Editing an antibody Fv against a hemerythrin-like protein

Target, a hemerythrin-like domain-containing protein from Thermoprotei (possibly just one domain of it): MEAILDLLAKDHVEFTKILSEIGKLSRGLNKKLLSPEQKFKAMKDIVFIIHKFSIFVGMLEKHRELEELTVFKMLEKKGFKNEAKKLRETHVLVANMLKDLEKEFSEFRERAKPLEETAAAILKMFMNIRDVFMKHMEREEKIFKKLK

Starting antibody Fv: VH: EVQLQESGPSLVKPSQTLSLTCSVTGDSITNQDWSWIRKFPGNKLEYMGYITHNGNTNYHPSLKSRISITRDTSKNQHYLQLSSVTTEDTATYYCANYSLHYWGEGTLVTVSA VL: DIVLTQSPATLSVTPGDSVSLSCRASQSIEFFLHWYQQKSHESPRLLIKYASLTSSGIPSRFSGSGSGTDFTLSINSVETEDFGMYFCQQIEEASYTFGGGTKLEIK

This is the structural model for those sequences.
């Protein structure tokens, strides 16, 4: 159990790092894109964001499965059923927020709406996902301490 | 693209179990999470619960003792069962995906003697 | 459970009017609020996600604002196809509670 908790905590460090990198790339996406140079930079930044989110999603899927099969079952055995339930609910919420963001990436690739509109939506959705996921990791870290 | 269709009896007697099927086309039910919602007479919506892509369920607390959401991945269907129904369970029942972007057409179920 | 109170219960308007529909939460739900439209004999339609993000295919006359406990759905220049029920939904807690709805009807 302690080895699993250490692995999960290392994943949280990597998630924080990837989300910080995406945050830096997304900083300019709420600006007006008046010149061809500004539009080109926004398009490049979105492509990098998509790539980094792909890595994040892949890592998160494996991380979430391990937590649900091991740590959350241990919480239930120790009488912390309500805590485990809340953590599972947040896993479902975050997974579906990421699917909503993937729709924005698809619309970007298809050029389905103006670049400024797509960029603003991606930035706002990223900020929402980051806020939810950072709070979730904080809650998990507190729970991991209780399992020791 | 993703389409959902509810099916089942339109009339159920009190104390019986209401059983509905949601048939999904355009995607595998293992690729999304799925919800049941109902609308009472008088336009009140109630979120009933969901089933995840790997089969875990979450139910509204008021329904927890009576509700079951299950699935059959080979038929690409998920199911709602609501036991011990009363006339207060008369509603239009909808299946949807978790984010409630895709909805079925809804099916009216009347609970009457 | 989080309670959502929608007001007014009924709003009578003439096509071309601009309107605001209110949804108030019993406790902070941050930005975790969705808005739905339901016309007669149709399934609900997702209009606004996360308080302010317009869903795909929704006309630009629809917009959402607010955070915390007070939320607003705005319709700029109501069209005849906009009449029907409007619901808010909280997604902060997994009960995913809906508001009681606002009926938008022709005056």
């Amino acid at each position: 159990m302690e080895a699993i908790l250490d692995l999960l905590a290392k994943d949280h460090v990597e998630f924080t790092k990837i989300l910080s990198e995406i945050g830096k790339l997304s900083r300019g996406l709420n600006k007006k894109l008046l010149s061809p140079e500004q539009k080109f930079k926004a398009m490049k930044d979105i492509v990098f964001i998509i790539h980094k989110f792909s890595i994040f999603v892949g890592m998160l899927e494996k991380h979430r499965e391990l937590e649900e099969l091991t740590v959350f079952k241990m919480l239930e055995k120790k009488g912390f059923k309500n805590e485990a339930k809340k953590l599972r609910e947040t896993h479902v919420l975050v997974a579906n927020m990421l699917k909503d963001l993937e729709k924005e990436f698809s619309e970007f690739r298809e050029r389905a709406k103006p670049l400024e509109e797509t960029a603003a939506a991606i930035l706002k959705m990223f900020m929402n996902i980051r806020d939810v996921f950072m709070k979730h990791m904080e809650r998990e870290e507190k729970i991991f301490k209780k399992l020791k | 693209e993703v389409q959902l269709q509810e099916s089942g009896p339109s009339l159920v007697k009190p104390s019986q179990t209401l059983s509905l099927t949601c048939s999904v086309t355009g995607d595998s039910i293992t690729n999304q999470d799925w919800s049941w919602i109902r609308k009472f007479p008088g336009n009140k919506l109630e979120y009933m619960g969901y089933i995840t892509h790997n089969g875990n369920t979450n139910y509204h607390p008021s329904l927890k003792s009576r509700i079951s959401i299950t699935r059959d991945t080979s038929k690409n269907q998920h199911y709602l069962q609501l036991s011990s129904v009363t006339t207060e369970d008369t509603a239009t029942y909808y299946c949807a995906n978790y984010s409630l972007h895709y909805w079925g057409e809804g099916t009216l179920v009347t609970v009457s003697a | 459970d989080i309670v959502l109170t929608q007001s007014p219960a009924t709003l009578s308007v003439t096509p071309g009017d601009s309107v605001s529909l209110s949804c108030r939460a019993s406790q902070s739900i941050e930005f975790f609020l969705h808005w739905y439209q339901q016309k007669s004999h149709e399934s609900p339609r997702l209009l606004i996600k996360y308080a302010s993000l317009t869903s795909s295919g929704i006309p630009s006359r629809f917009s959402g604002s607010g955070s915390g406990t007070d939320f607003t759905l705005s319709i700029n220049s109501v069209e005849t196809e906009d009449f029907g029920m409007y619901f808010c939904q909280q997604i902060e807690e997994a009960s995913y509670t809906f508001g009681g709805g606002t009926k938008l009807e022709i005056k």

The site is a helical surface of the target, where hydrophobic Val92, Leu93, Met97, Met125 and Val132 lie among polar and charged residues such as Glu89, Asn96, Lys99, Asp100 and Lys135. HC and LC mark the antibody's heavy and light chains, each numbered sequentially. Every structure and binding effect described here is computed, not measured. Each step edits the best design so far and is compared with it.

Step 1. Q: HC Tyr98, in CDR-H3, rests against target Val92, Leu93 and Asn96. What verdict would you give HC Y98F for predicted binding? A: Unfavourable; predicted binding goes down, and the edit is dropped. The variant has no reliable pose from which to read contacts. Phenylalanine lacks only the hydroxyl, so that group may help seat the ring.

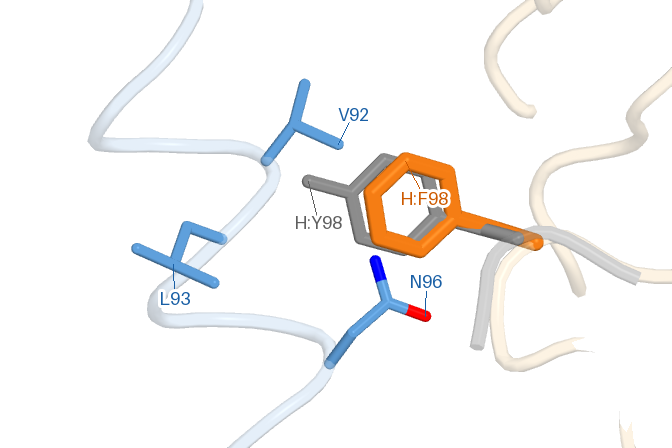
HC Y98F beside target Val92, Leu93 and Asn96, with the old side chain gray, the new one orange and target residues blue. Each close-up shows one of several predicted models, with close polar atoms joined by dashes; the text follows the consensus of the predictions, so the two can differ.

Step 2. Q: HC Asn58, in CDR-H2, hydrogen-bonds to target Glu89. Evaluate HC N58D: better binder, worse binder, or equivalent? A: A far worse binder in the prediction, so Asn58 stays. No dependable pose emerges. Aspartate probably suffers because it replaces a hydrogen-bond donor with a negative charge beside a glutamate.

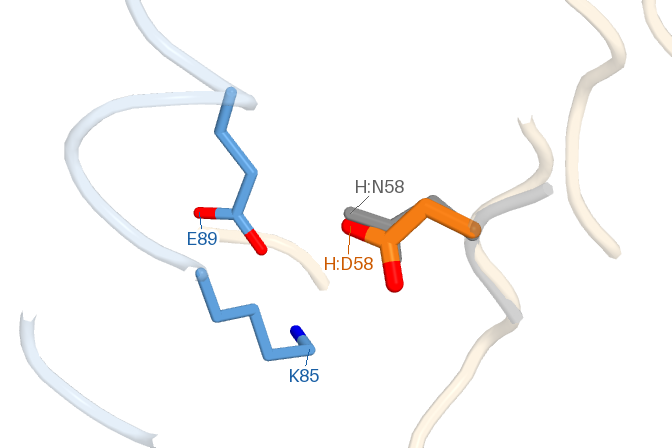
HC N58D, laid onto the earlier design's pose, with target Lys85 and Glu89.

Step 3. Q: LC Tyr50, in CDR-L2, lies against target Met97 and hydrogen-bonds to Asp100. Does LC Y50R tend to improve or spoil modelled binding? A: It spoils it badly and is discarded. The complex cannot be placed with confidence. Arginine could in principle pair with Asp100, but likely cannot replace a ring that covers methionine while presenting a hydroxyl.

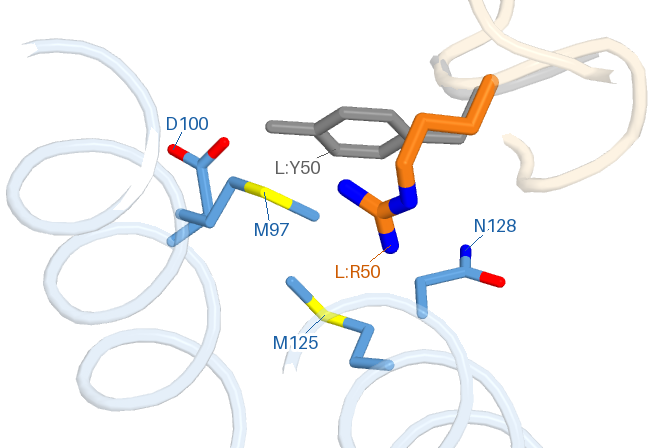
LC Y50R, laid onto the earlier design's pose, with target Met97, Asp100, Met125 and Asn128.

Step 4. Q: HC Tyr98 still meets target Val92, Leu93 and Asn96. What is the verdict on HC Y98W? A: Strongly unfavourable; predicted binding falls steeply, and tyrosine stays. The pose is uncertain. Tryptophan is bulkier and lacks the hydroxyl, so this spot may need tyrosine's particular shape and polarity.

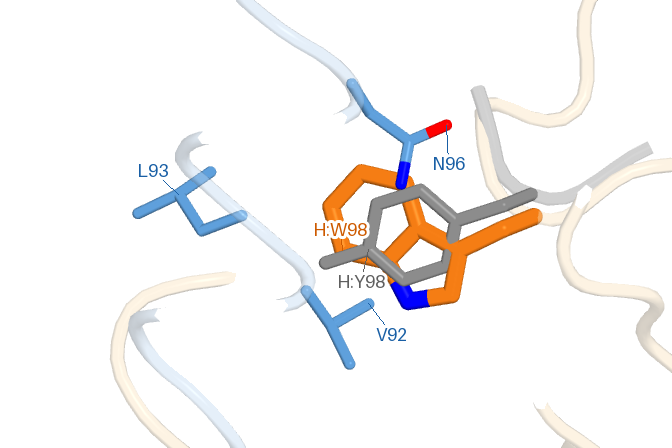
HC Y98W with target Val92, Leu93 and Asn96.

Step 5. Q: LC Glu92, in CDR-L3, has no lasting contact with the target. Evaluate LC E92L: better, worse, or equivalent? A: A better predicted binder, and the edit is carried forward. Leucine makes no lasting contact either, so contacts do not explain the gain. Removing a charge or steadying the loop might contribute.

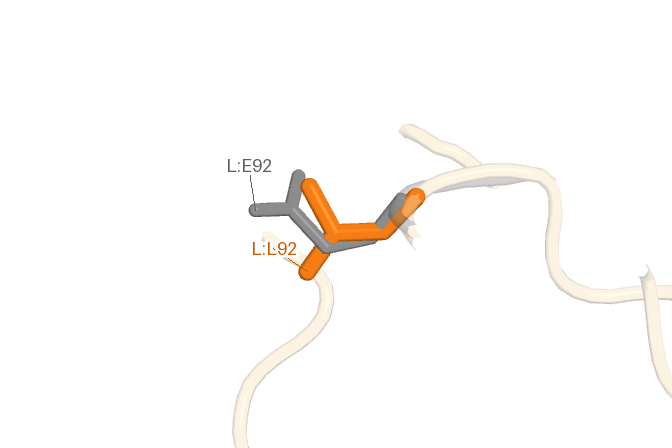
LC E92L, with no target residue close enough to be drawn.

Step 6. Q: LC Leu53, in CDR-L2, leans on target Lys124 and Met125. Does LC L53Q tend to improve or spoil predicted binding? A: It seems to do neither, so leucine stays. Glutamine keeps Met125 but loses Lys124. Elsewhere, HC Thr52 reaches target Val92, LC Phe31 reaches target Asp131, and LC Tyr50 trades target Met125 for Asn128. These shifts may offset one another.

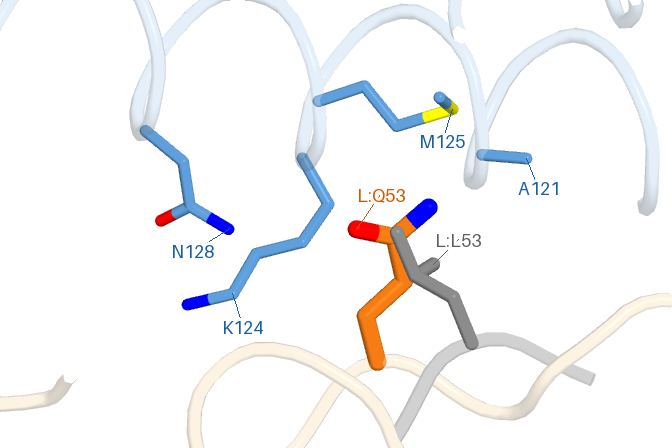
LC L53Q with target Ala121, Lys124, Met125 and Asn128.

Step 7. Q: HC Asn31, in CDR-H1, hydrogen-bonds through its backbone to target Lys99, while LC Phe31, in CDR-L1, touches target Asn128. What verdict would you give HC N31W together with LC F31L? A: Strongly unfavourable; computed binding drops sharply, and neither edit is kept. There is no trustworthy pose. Tryptophan's bulk could be disruptive, but the loss cannot be assigned to either edit alone.

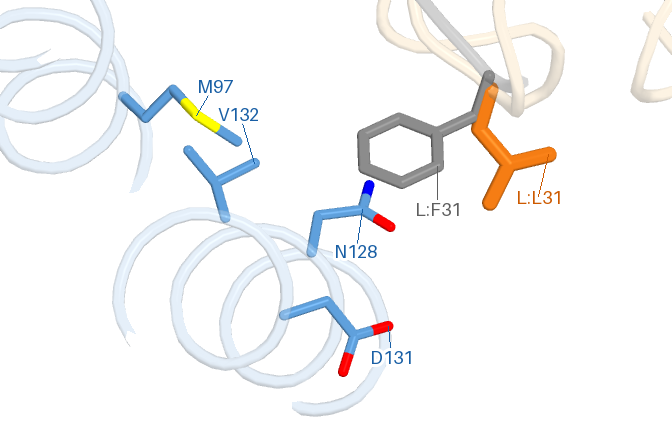
LC F31L with target Met97, Asn128, Asp131 and Val132.

Step 8. Q: LC Ser56, in CDR-L2, hydrogen-bonds to target Glu107. Evaluate LC S56A: better, worse, or equivalent? A: About equivalent in predicted binding, and serine is retained. Alanine only grazes Glu107, while LC Phe31 gains contact with target Asp131. The lost hydrogen bond is probably worth little, as is common where water can substitute.

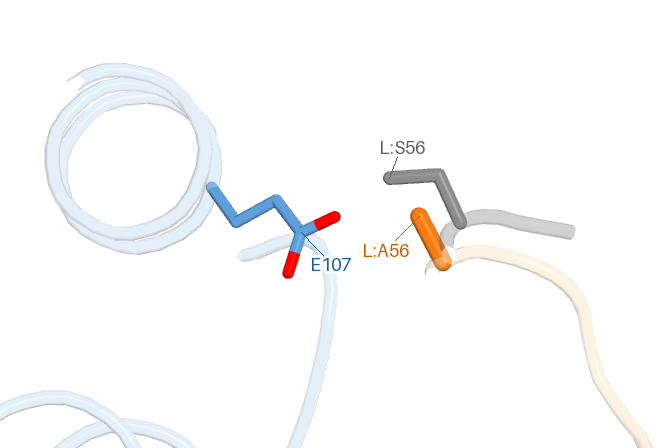
LC S56A with target Glu107.

Step 9. Q: HC Asp33, in CDR-H1, hydrogen-bonds to target Asn96. LC Tyr50 covers target Met97 and Met125 and hydrogen-bonds to Asp100. Does HC D33F with LC Y50Q improve or spoil modelled binding? A: The pair spoils it severely and is dropped. No convincing pose is found. Phenylalanine cannot make aspartate's hydrogen bond, and glutamine offers the methionines no ring, so either or both could be responsible.

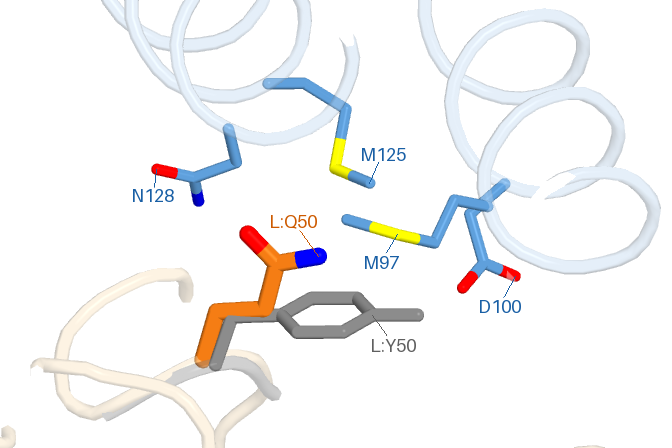
LC Y50Q, laid onto the earlier design's pose, with target Met97, Asp100, Met125 and Asn128.

Step 10. Q: With LC E92L in place, HC Tyr98 still contacts target Val92, Leu93 and Asn96. What verdict would you give HC Y98F in this setting? A: Unfavourable; predicted binding goes down, so Tyr98 remains. Phenylalanine keeps Val92 and Asn96 but loses Leu93. New contacts from LC Phe32 to target Met97 and from LC Ser52 to target Lys124 do not make up the difference. Tyrosine's hydroxyl may supply the reach or orientation needed to meet Leu93.

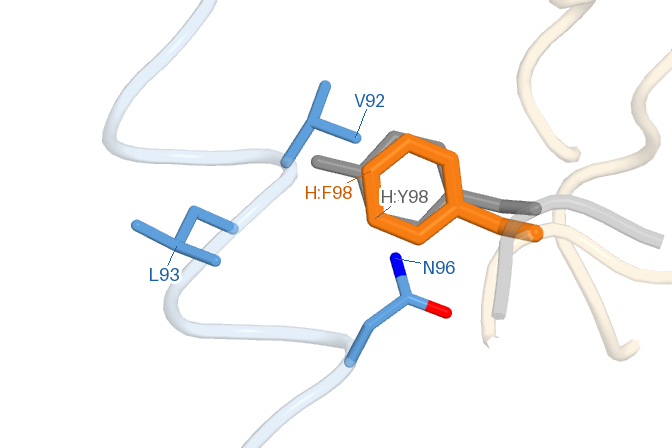
HC Y98F with target Val92, Leu93 and Asn96.

Step 11. Q: HC Asp33 hydrogen-bonds to target Asn96. Evaluate HC D33Y alone: better, worse, or equivalent? A: A much worse predicted binder, and it is set aside. Its pose is unreliable. Both variants with a ring here fare poorly, suggesting that the space beside Asn96 suits a short hydrogen-bond acceptor.

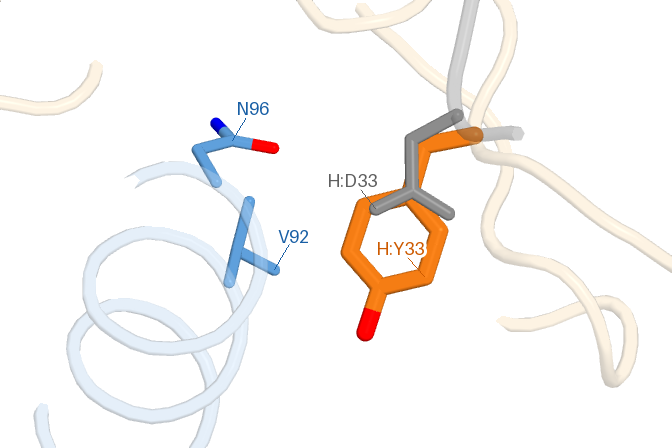
HC D33Y with target Val92 and Asn96.

Step 12. Q: HC Asn58 hydrogen-bonds to target Glu89. Does HC N58D tend to improve or spoil predicted binding now that the design carries LC E92L? A: It tends to spoil it, and asparagine stays. Aspartate forms a salt bridge with target Lys85 but sits close to the like charge of Glu89; separately, LC Ser52 gains a hydrogen bond to target Lys124. Repulsion and the lost bond to Glu89 probably outweigh these gains.

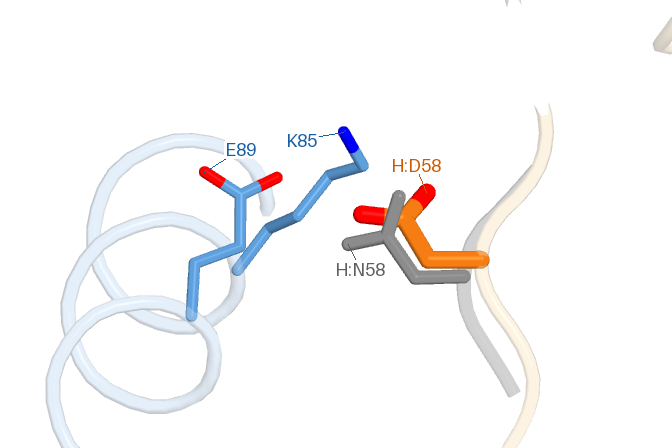
HC N58D with target Lys85 and Glu89.

Step 13. Q: The backbone of HC Asn31 hydrogen-bonds to target Lys99, and LC Phe31 rests on target Asn128. What is the verdict on HC N31R with LC F31V? A: Favourable; predicted binding goes up, and both edits are carried forward. Arginine keeps the backbone bond, while valine just brushes Asn128. Contacts do not account for the gain, and neither edit can take sole credit. The LC Phe31 ring appears dispensable, at least in this pairing.

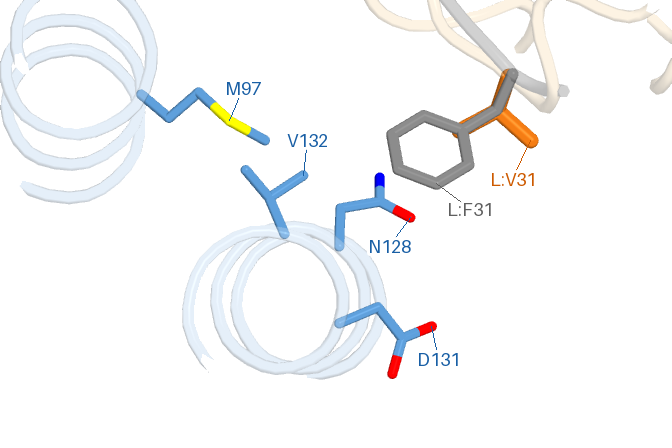
LC F31V with target Met97, Asn128, Asp131 and Val132.

Step 14. Q: LC Phe32, in CDR-L1, lies against target Met97 and Val132. Evaluate LC F32L: better, worse, or equivalent? A: A better predicted binder, and the edit is kept. Leucine holds on to Val132 and gives up Met97. A smaller hydrophobic side chain may fit more comfortably here, though the contacts alone do not show why.

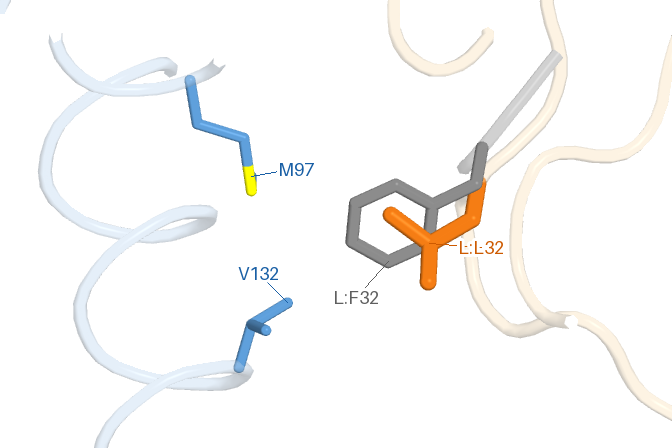
LC F32L with target Met97 and Val132.

The best design overall carries HC N31R and LC F31V, F32L and E92L. It is predicted to bind far better than the start, with a confidently modelled interface.

Final design: VH: EVQLQESGPSLVKPSQTLSLTCSVTGDSITRQDWSWIRKFPGNKLEYMGYITHNGNTNYHPSLKSRISITRDTSKNQHYLQLSSVTTEDTATYYCANYSLHYWGEGTLVTVSA VL: DIVLTQSPATLSVTPGDSVSLSCRASQSIEVLLHWYQQKSHESPRLLIKYASLTSSGIPSRFSGSGSGTDFTLSINSVETEDFGMYFCQQILEASYTFGGGTKLEIK

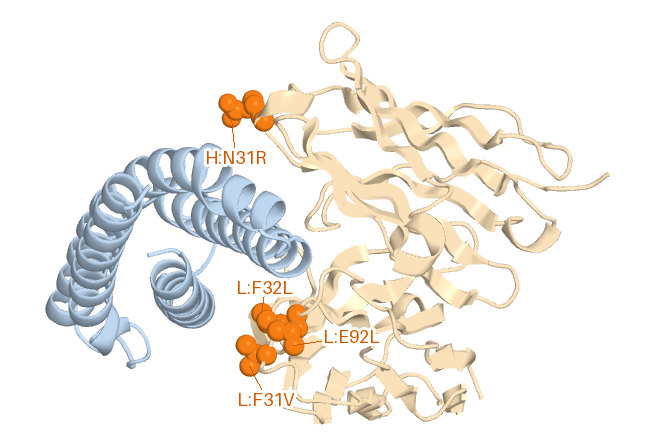
The whole final complex, with the target pale blue, the binder pale orange and side chains that differ from the start as orange spheres.

What does this target want from a binder? The predictions favor tyrosine at HC 98, against target Val92, Leu93 and Asn96, and at LC 50, covering target Met97 and Met125 while bonding to Asp100. They also favor short polar partners: HC Asp33 for target Asn96 and neutral HC Asn58 for target Glu89. Leucine suits LC 32, beside target Val132, and LC 92, which has no steady target contact. HC Arg31 and LC Val31 are supported only as a pair, while LC 53 and LC 56 tolerate glutamine and alanine respectively. The salt bridge from LC Glu30 to target Lys135 and the hydrogen bond from HC His101 to target Lys103 are present but untested. The predictions argue against a negative charge at HC 58, a ring at HC 33, replacing the tyrosine at HC 98 or LC 50, and pairing HC Trp31 with LC Leu31.